Researcher: The target is a DUF7508 domain-containing protein from the TACK group, possibly just one domain of it: MLNRDNTWSDWLDFNEETISKIPQSAGVYMMHASMKILFIGGSENIKKSIQEKEKEPCISKATRVRYMQTGSYEQVSEDLIKDYQDRHEGNIPQCMSVG

The starting minibinder has 91 residues: GLYYIYDAKTDTIKEASESEVKGLSAEELKKALSGNVPVYDLPDADEKTVQKYARQVVKSGKPVVLRDYDFIYLLRYDPSSNSVEIVQEDN

The predicted pose of the binder on its target:
Amino acid sequence: MLNRDNTWSDWLDFNEETISKIPQSAGVYMMHASMKILFIGGSENIKKSIQEKEKEPCISKATRVRYMQTGSYEQVSEDLIKDYQDRHEGNIPQCMSVG
Amino acid sequence: GLYYIYDAKTDTIKEASESEVKGLSAEELKKALSGNVPVYDLPDADEKTVQKYARQVVKSGKPVVLRDYDFIYLLRYDPSSNSVEIVQEDN
Repeated sequence: MLNRDNTWSDWLDFNEETISKIPQSAGVYMMHASMKILFIGGSENIKKSIQEKEKEPCISKATRVRYMQTGSYEQVSEDLIKDYQDRHEGNIPQCMSVG
Repeated sequence: GLYYIYDAKTDTIKEASESEVKGLSAEELKKALSGNVPVYDLPDADEKTVQKYARQVVKSGKPVVLRDYDFIYLLRYDPSSNSVEIVQEDN
């Protein structure tokens, strides 16, 4: 599994083996299932954050995850959510309102 | 990219690896966009909608591109297995 700073990883299977390989670093991530983005998050430790989010009922339905390492994770995650909302008539991803 | 196979026998879409879609990739999608492959703009495509177009691809044998807010898809018929190979890329 290879990822570079400010570059999205490939879409990876959302399972324990994949999550174990995610770096303990600052960055952003997305969960995906059924052709839809379910959740957009940012954290100073994306591995830990993804492990915690995996347990939430809505997010647990995800089958794919990807991440981007960045120290600017707060701003980048805000920008990603705003971009999503701009494209989706103001709506946020479906698992963020229940989370 | 994300990859899927629609199986006409079961009328289902399953997640697939890149190798299972026999060279269908972002490059093939870009070629389709610059060619004469029909492009359907859908505001918020979901799996049900993609399945509908996959059925049409089985009947016609001809590829289509679907484009929504987040993603763009290429659907390509595979006559050897009567299935539709699908790649989903960021739009």

Where does it sit?

Modeller: It covers the target's strand residues H32, K36, I37, T63, R64 and R66, loop residues W11, S34, M35 and H88, and R87 in a helix. The site mixes hydrophobic side chains with positively charged ones. All the structures and binding outcomes here are computed, and none has been measured.

Researcher: What does Y69->K do, in a binder loop?

Modeller: Predicted affinity rises. Like tyrosine, lysine packs against the target's R87 and hydrogen bonds to it through the backbone, so the contacts don't explain the gain. This mutant becomes the best design so far.

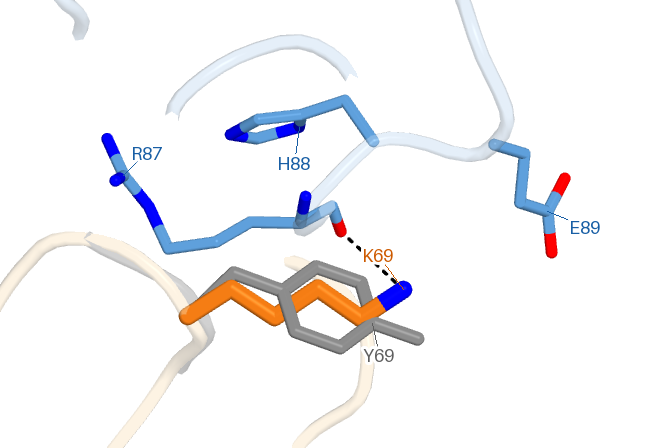
Y69->K beside target R87, H88 and E89, with the old side chain gray, the new one orange and target residues blue. These views use one predicted model apiece and draw its polar contacts as dashes; the description keeps to bonds found in a majority of the models.

Researcher: And D44->E, in another loop?

Modeller: Predicted binding is about the same. In the best design so far, D44 only grazes the target's H88. The longer glutamate packs against target K36 and forms a salt bridge, but an exposed ion pair may gain little over contact with water. D44 stays.

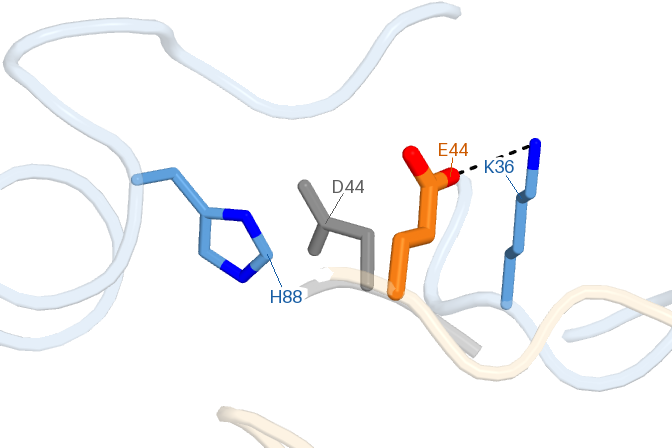
D44->E with target K36 and H88.

Researcher: What about E15->T, in the second strand?

Modeller: The predicted effect is neutral. E15 packs against and hydrogen bonds to the target's T63 and forms a salt bridge with R64. The short, uncharged threonine merely brushes R64, which suggests those contacts are dispensable. E15 is kept.

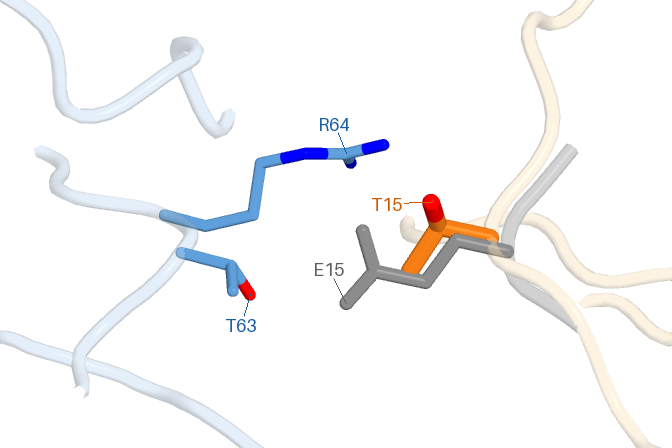
E15->T with target T63 and R64.

Researcher: How does D90->K fare, in the sixth strand?

Modeller: Predicted affinity falls sharply. D90 forms a salt bridge with the target's R66, whereas lysine finds no steady partner and is probably repelled by the arginine. The backbone hydrogen bond from binder A45 to target K36 also disappears. D90 stays.

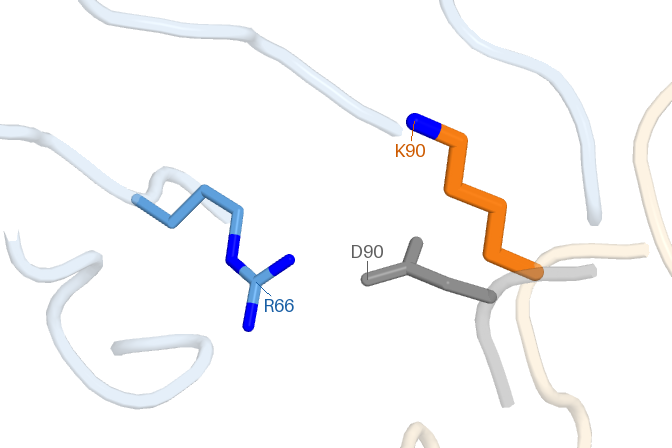
D90->K with target R66.

Researcher: And L2->Y, in the first strand?

Modeller: Predicted binding is much weaker. Leucine nestles against the target's W11, H32 and R64. Tyrosine leaves H32, reaching target L12 and the backbone of D13. Binder F71 and D90 gain contacts with W11, but D70 stops packing on target H88, and A45 and Q88 lose hydrogen bonds to K36 and M35. The larger ring seems to disturb the wider fit, and L2 is retained.

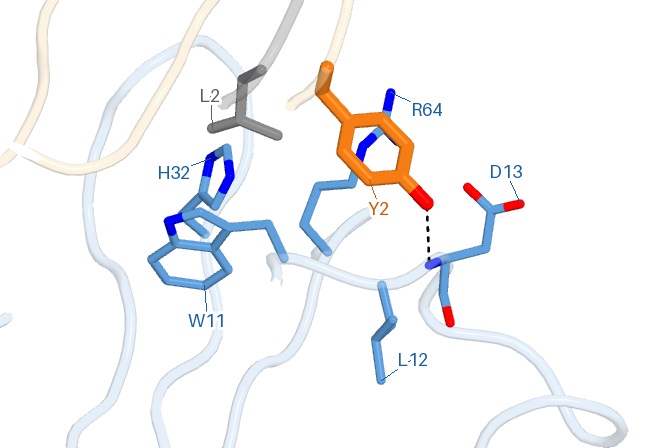
L2->Y with target W11, L12, D13, H32 and R64.

Researcher: What happens with Y73->V, in the fifth strand?

Modeller: It is expected to reduce affinity. Tyrosine lies against the target's M35, and aromatic rings make good partners for methionine. Valine, apparently too short, makes no lasting contact, and binder A45 again loses its bond to K36. Y73 stays.

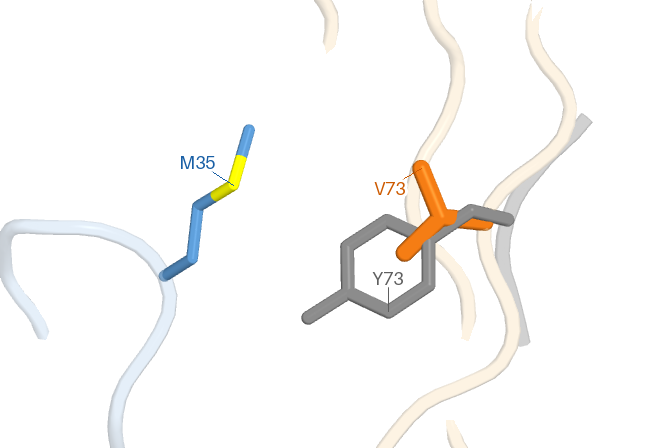
Y73->V with target M35.

Researcher: What about D70->K, in the loop beside K69?

Modeller: The predicted effect is strongly negative. D70 forms a salt bridge with the target's R87, and both packs on and hydrogen bonds to H88. Placing a positive charge there plausibly turns attraction into repulsion, but the mutant has no reliable modelled placement, so its contacts are unknown. D70 is kept.

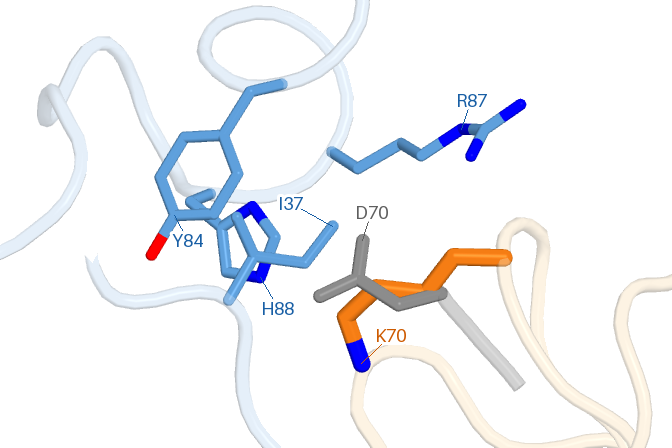
D70->K with target I37, Y84, R87 and H88.

Researcher: Back in the first strand, what does L2->F do?

Modeller: The modelled interface deteriorates badly. Phenylalanine touches the same target residues as leucine, W11, H32 and R64, and only binder A45's bond to K36 is lost. That hardly explains so large a drop. Perhaps a flat, rigid ring fits less well than a branched chain. Leucine stays.

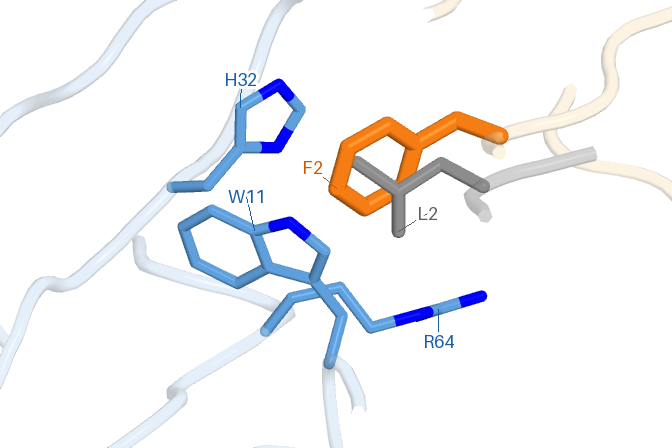
L2->F with target W11, H32 and R64.

Researcher: And Q88->H, in the binder's sixth strand?

Modeller: Predicted binding is weaker. Glutamine packs on the target's M35 and hydrogen bonds to its backbone, while histidine makes only glancing contact with M35 and H32. Binder I13 also leaves M35, although F71 gains W11. The ring probably cannot place a hydrogen bond donor where the flexible amide does, so Q88 remains.

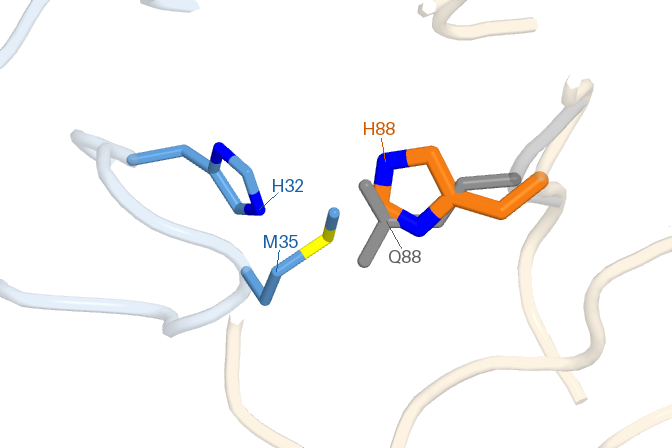
Q88->H with target H32 and M35.

Researcher: How about D46->E, in the loop before the second helix?

Modeller: Predicted affinity rises. Aspartate skims the target's M35 and K36, and glutamate skims only K36, so direct contacts don't account for it. The neighbouring binder E47 regains its starting contact with M35, which may help. A45 loses its bond to K36 here too, so that loss alone is unlikely to explain the earlier drops. The best design so far is now Y69->K + D46->E.

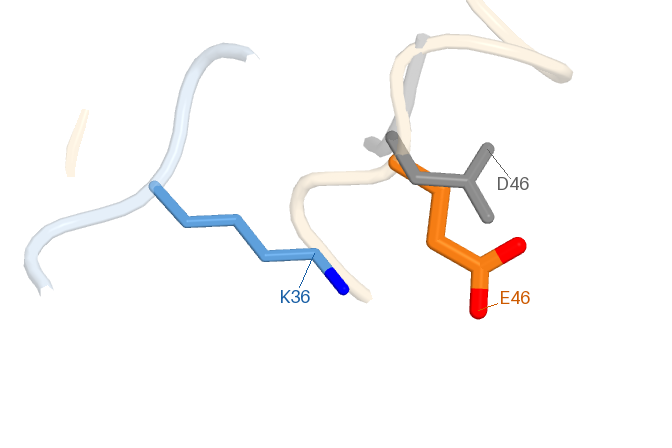
D46->E with target K36.

Researcher: On that background, what does E15->D do?

Modeller: Predicted affinity is essentially unchanged. Aspartate keeps the hydrogen bond to the target's T63 and packs on R64 without the salt bridge, while the backbone of binder Y3 gains a hydrogen bond to R64. As with threonine, the salt bridge looks optional. E15 stays.

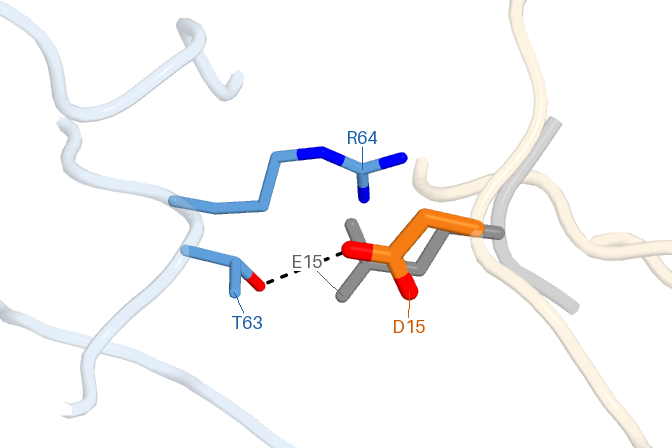
E15->D with target T63 and R64.

Researcher: And A16->K, in the adjoining loop?

Modeller: Predicted binding holds steady. Alanine is only just in reach of the target's R64. The mutant hydrogen bonds to R64 through its backbone, which needs no particular side chain, so the lysine itself seems to add little. A16 is kept.

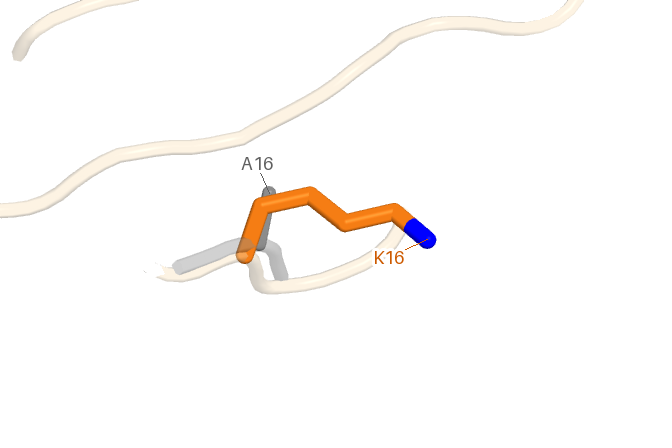
A16->K, with no target residue close enough to be drawn.

Researcher: What is the result of L2->D?

Modeller: Predicted affinity falls steeply. Aspartate gives up leucine's packing on the target's W11, H32 and R64, and hardly reaches T63 or R64. Binder K69 trades its hydrogen bond to R87 for a salt bridge with target D83, and F71 picks up K36. Binder D70 stops packing on H88, and Q88 loses a hydrogen bond to H32. Together with the aromatic mutants, this suggests a spot that needs both hydrophobicity and the right shape. L2 stays.

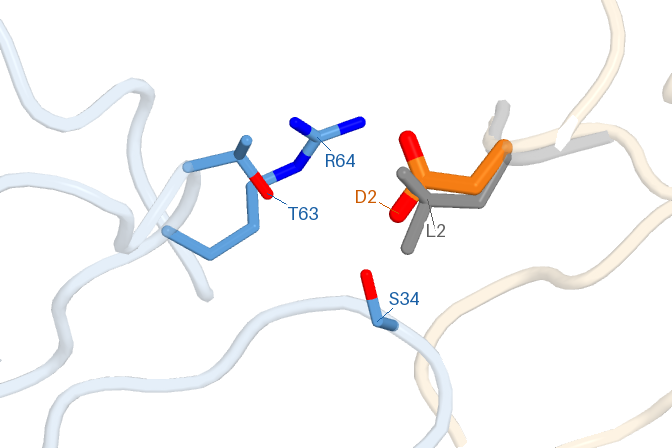
L2->D with target S34, T63 and R64, the old binder laid onto the new pose.

Researcher: What about D90->L?

Modeller: This mutation is expected to reduce affinity. Leucine packs on the target's W11 and R66 but cannot form the salt bridge, and binder E15 stops packing on T63. A neutral residue costs less than lysine did on the earlier background, consistent with R66 preferring a negative partner. D90 remains.

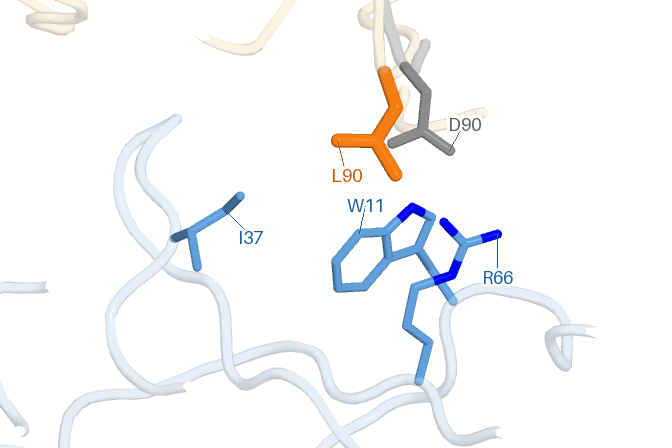
D90->L with target W11, I37 and R66.

Researcher: What if K69->Y restores the original residue?

Modeller: Predicted binding is far weaker. In this background, lysine packs on the target's R87 and H88 and makes the backbone hydrogen bond to R87. Tyrosine keeps only the R87 packing, and new contacts from binder D44 to H88 and E46 to K36 don't compensate. The flexible lysine may let the loop settle better, though tyrosine does make that backbone bond in the starting design. K69 is kept.

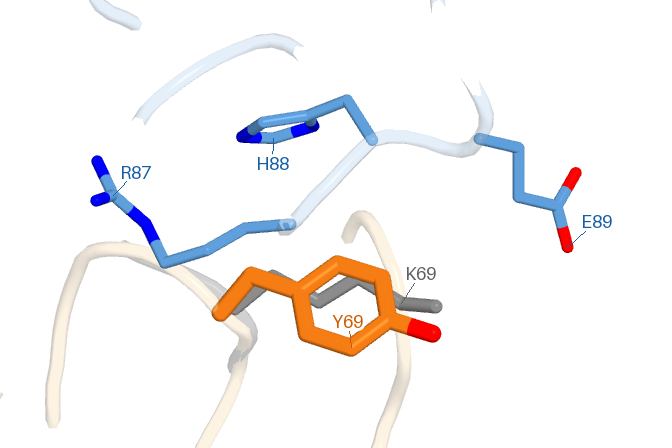
K69->Y with target R87, H88 and E89.

Researcher: And F71->V, in the fifth strand?

Modeller: The modelled interface deteriorates severely. Phenylalanine rests on the target's H32 and I37, and the much smaller valine would probably leave a gap. That is tentative, because the prediction cannot place this mutant on the target with confidence. F71 stays.

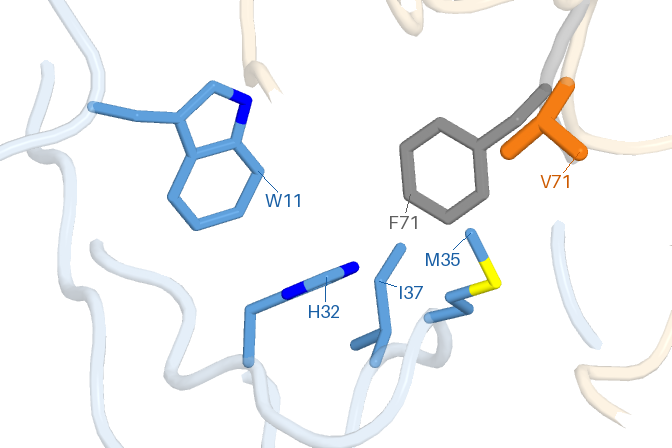
F71->V with target W11, H32, M35 and I37.

Researcher: How does E47->I fare, in the second helix?

Modeller: The predicted effect is negligible. Both side chains pack on the target's M35. Glutamate's carbon chain may already provide the useful surface, leaving little for a more hydrophobic residue to add. E47 is retained.

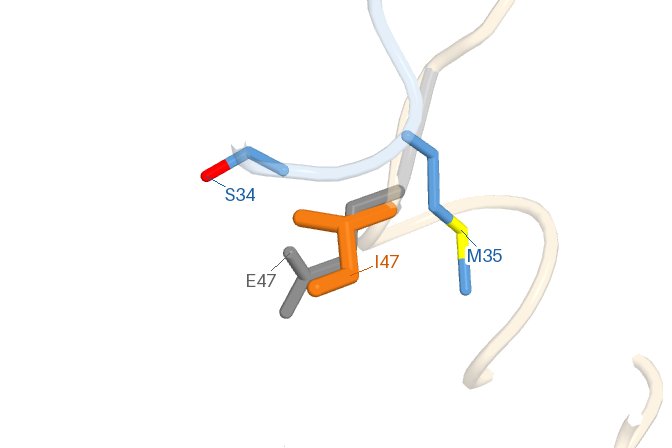
E47->I with target S34 and M35.

Researcher: And D70->E?

Modeller: Predicted affinity falls a long way. Glutamate keeps the salt bridge with the target's R87 and the hydrogen bond to H88, but its packing shifts from I37 to Y84 and R87. Binder K69 loses its backbone bond to R87, and Q88 its bond to H32. The extra methylene probably displaces the loop, so the charge alone seems insufficient. D70 stays.

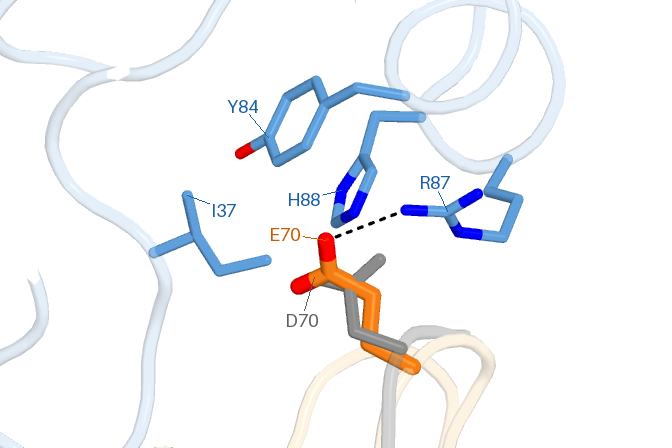
D70->E with target I37, Y84, R87 and H88.

Researcher: Which design comes out best overall?

Modeller: It is Y69->K + D46->E, with a confidently modelled interface and much stronger predicted binding than the start: GLYYIYDAKTDTIKEASESEVKGLSAEELKKALSGNVPVYDLPDAEEKTVQKYARQVVKSGKPVVLRDKDFIYLLRYDPSSNSVEIVQEDN

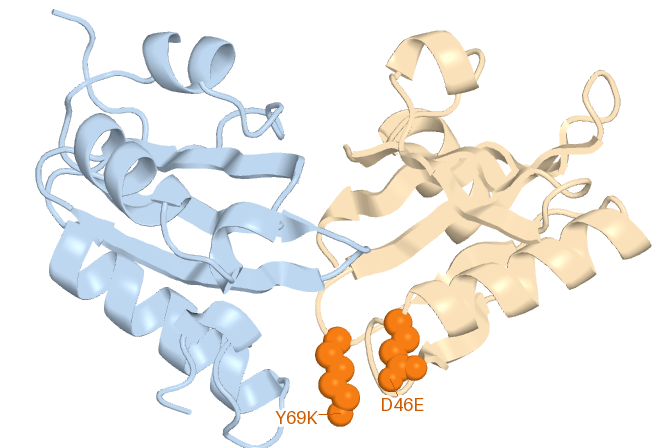
The final complex, with the target pale blue, the binder pale orange and the side chains that differ from the start as orange spheres.

Researcher: So what does this target want from a binder?

Modeller: The predictions favor closely fitted hydrophobic side chains: leucine at binder position 2 against the target's W11, H32 and R64, phenylalanine at 71 against H32 and I37, and tyrosine at 73 against M35. Binder Y4, I13 and V50 also surround M35, though their contributions are untested. Glutamine at 88 suits the target's M35 backbone and H32.

They also favor aspartate at binder positions 70 and 90, facing target R87 and R66, along with lysine over tyrosine at 69 and glutamate over aspartate at 46. Positions 15, 16, 44 and 47 tolerate the mutations tried.

They argue against aromatic rings or aspartate at 2, shrinking 71 or 73 to valine, histidine at 88, a positive charge at 70 or 90, a hydrophobic replacement for D90, and even one extra methylene at 70.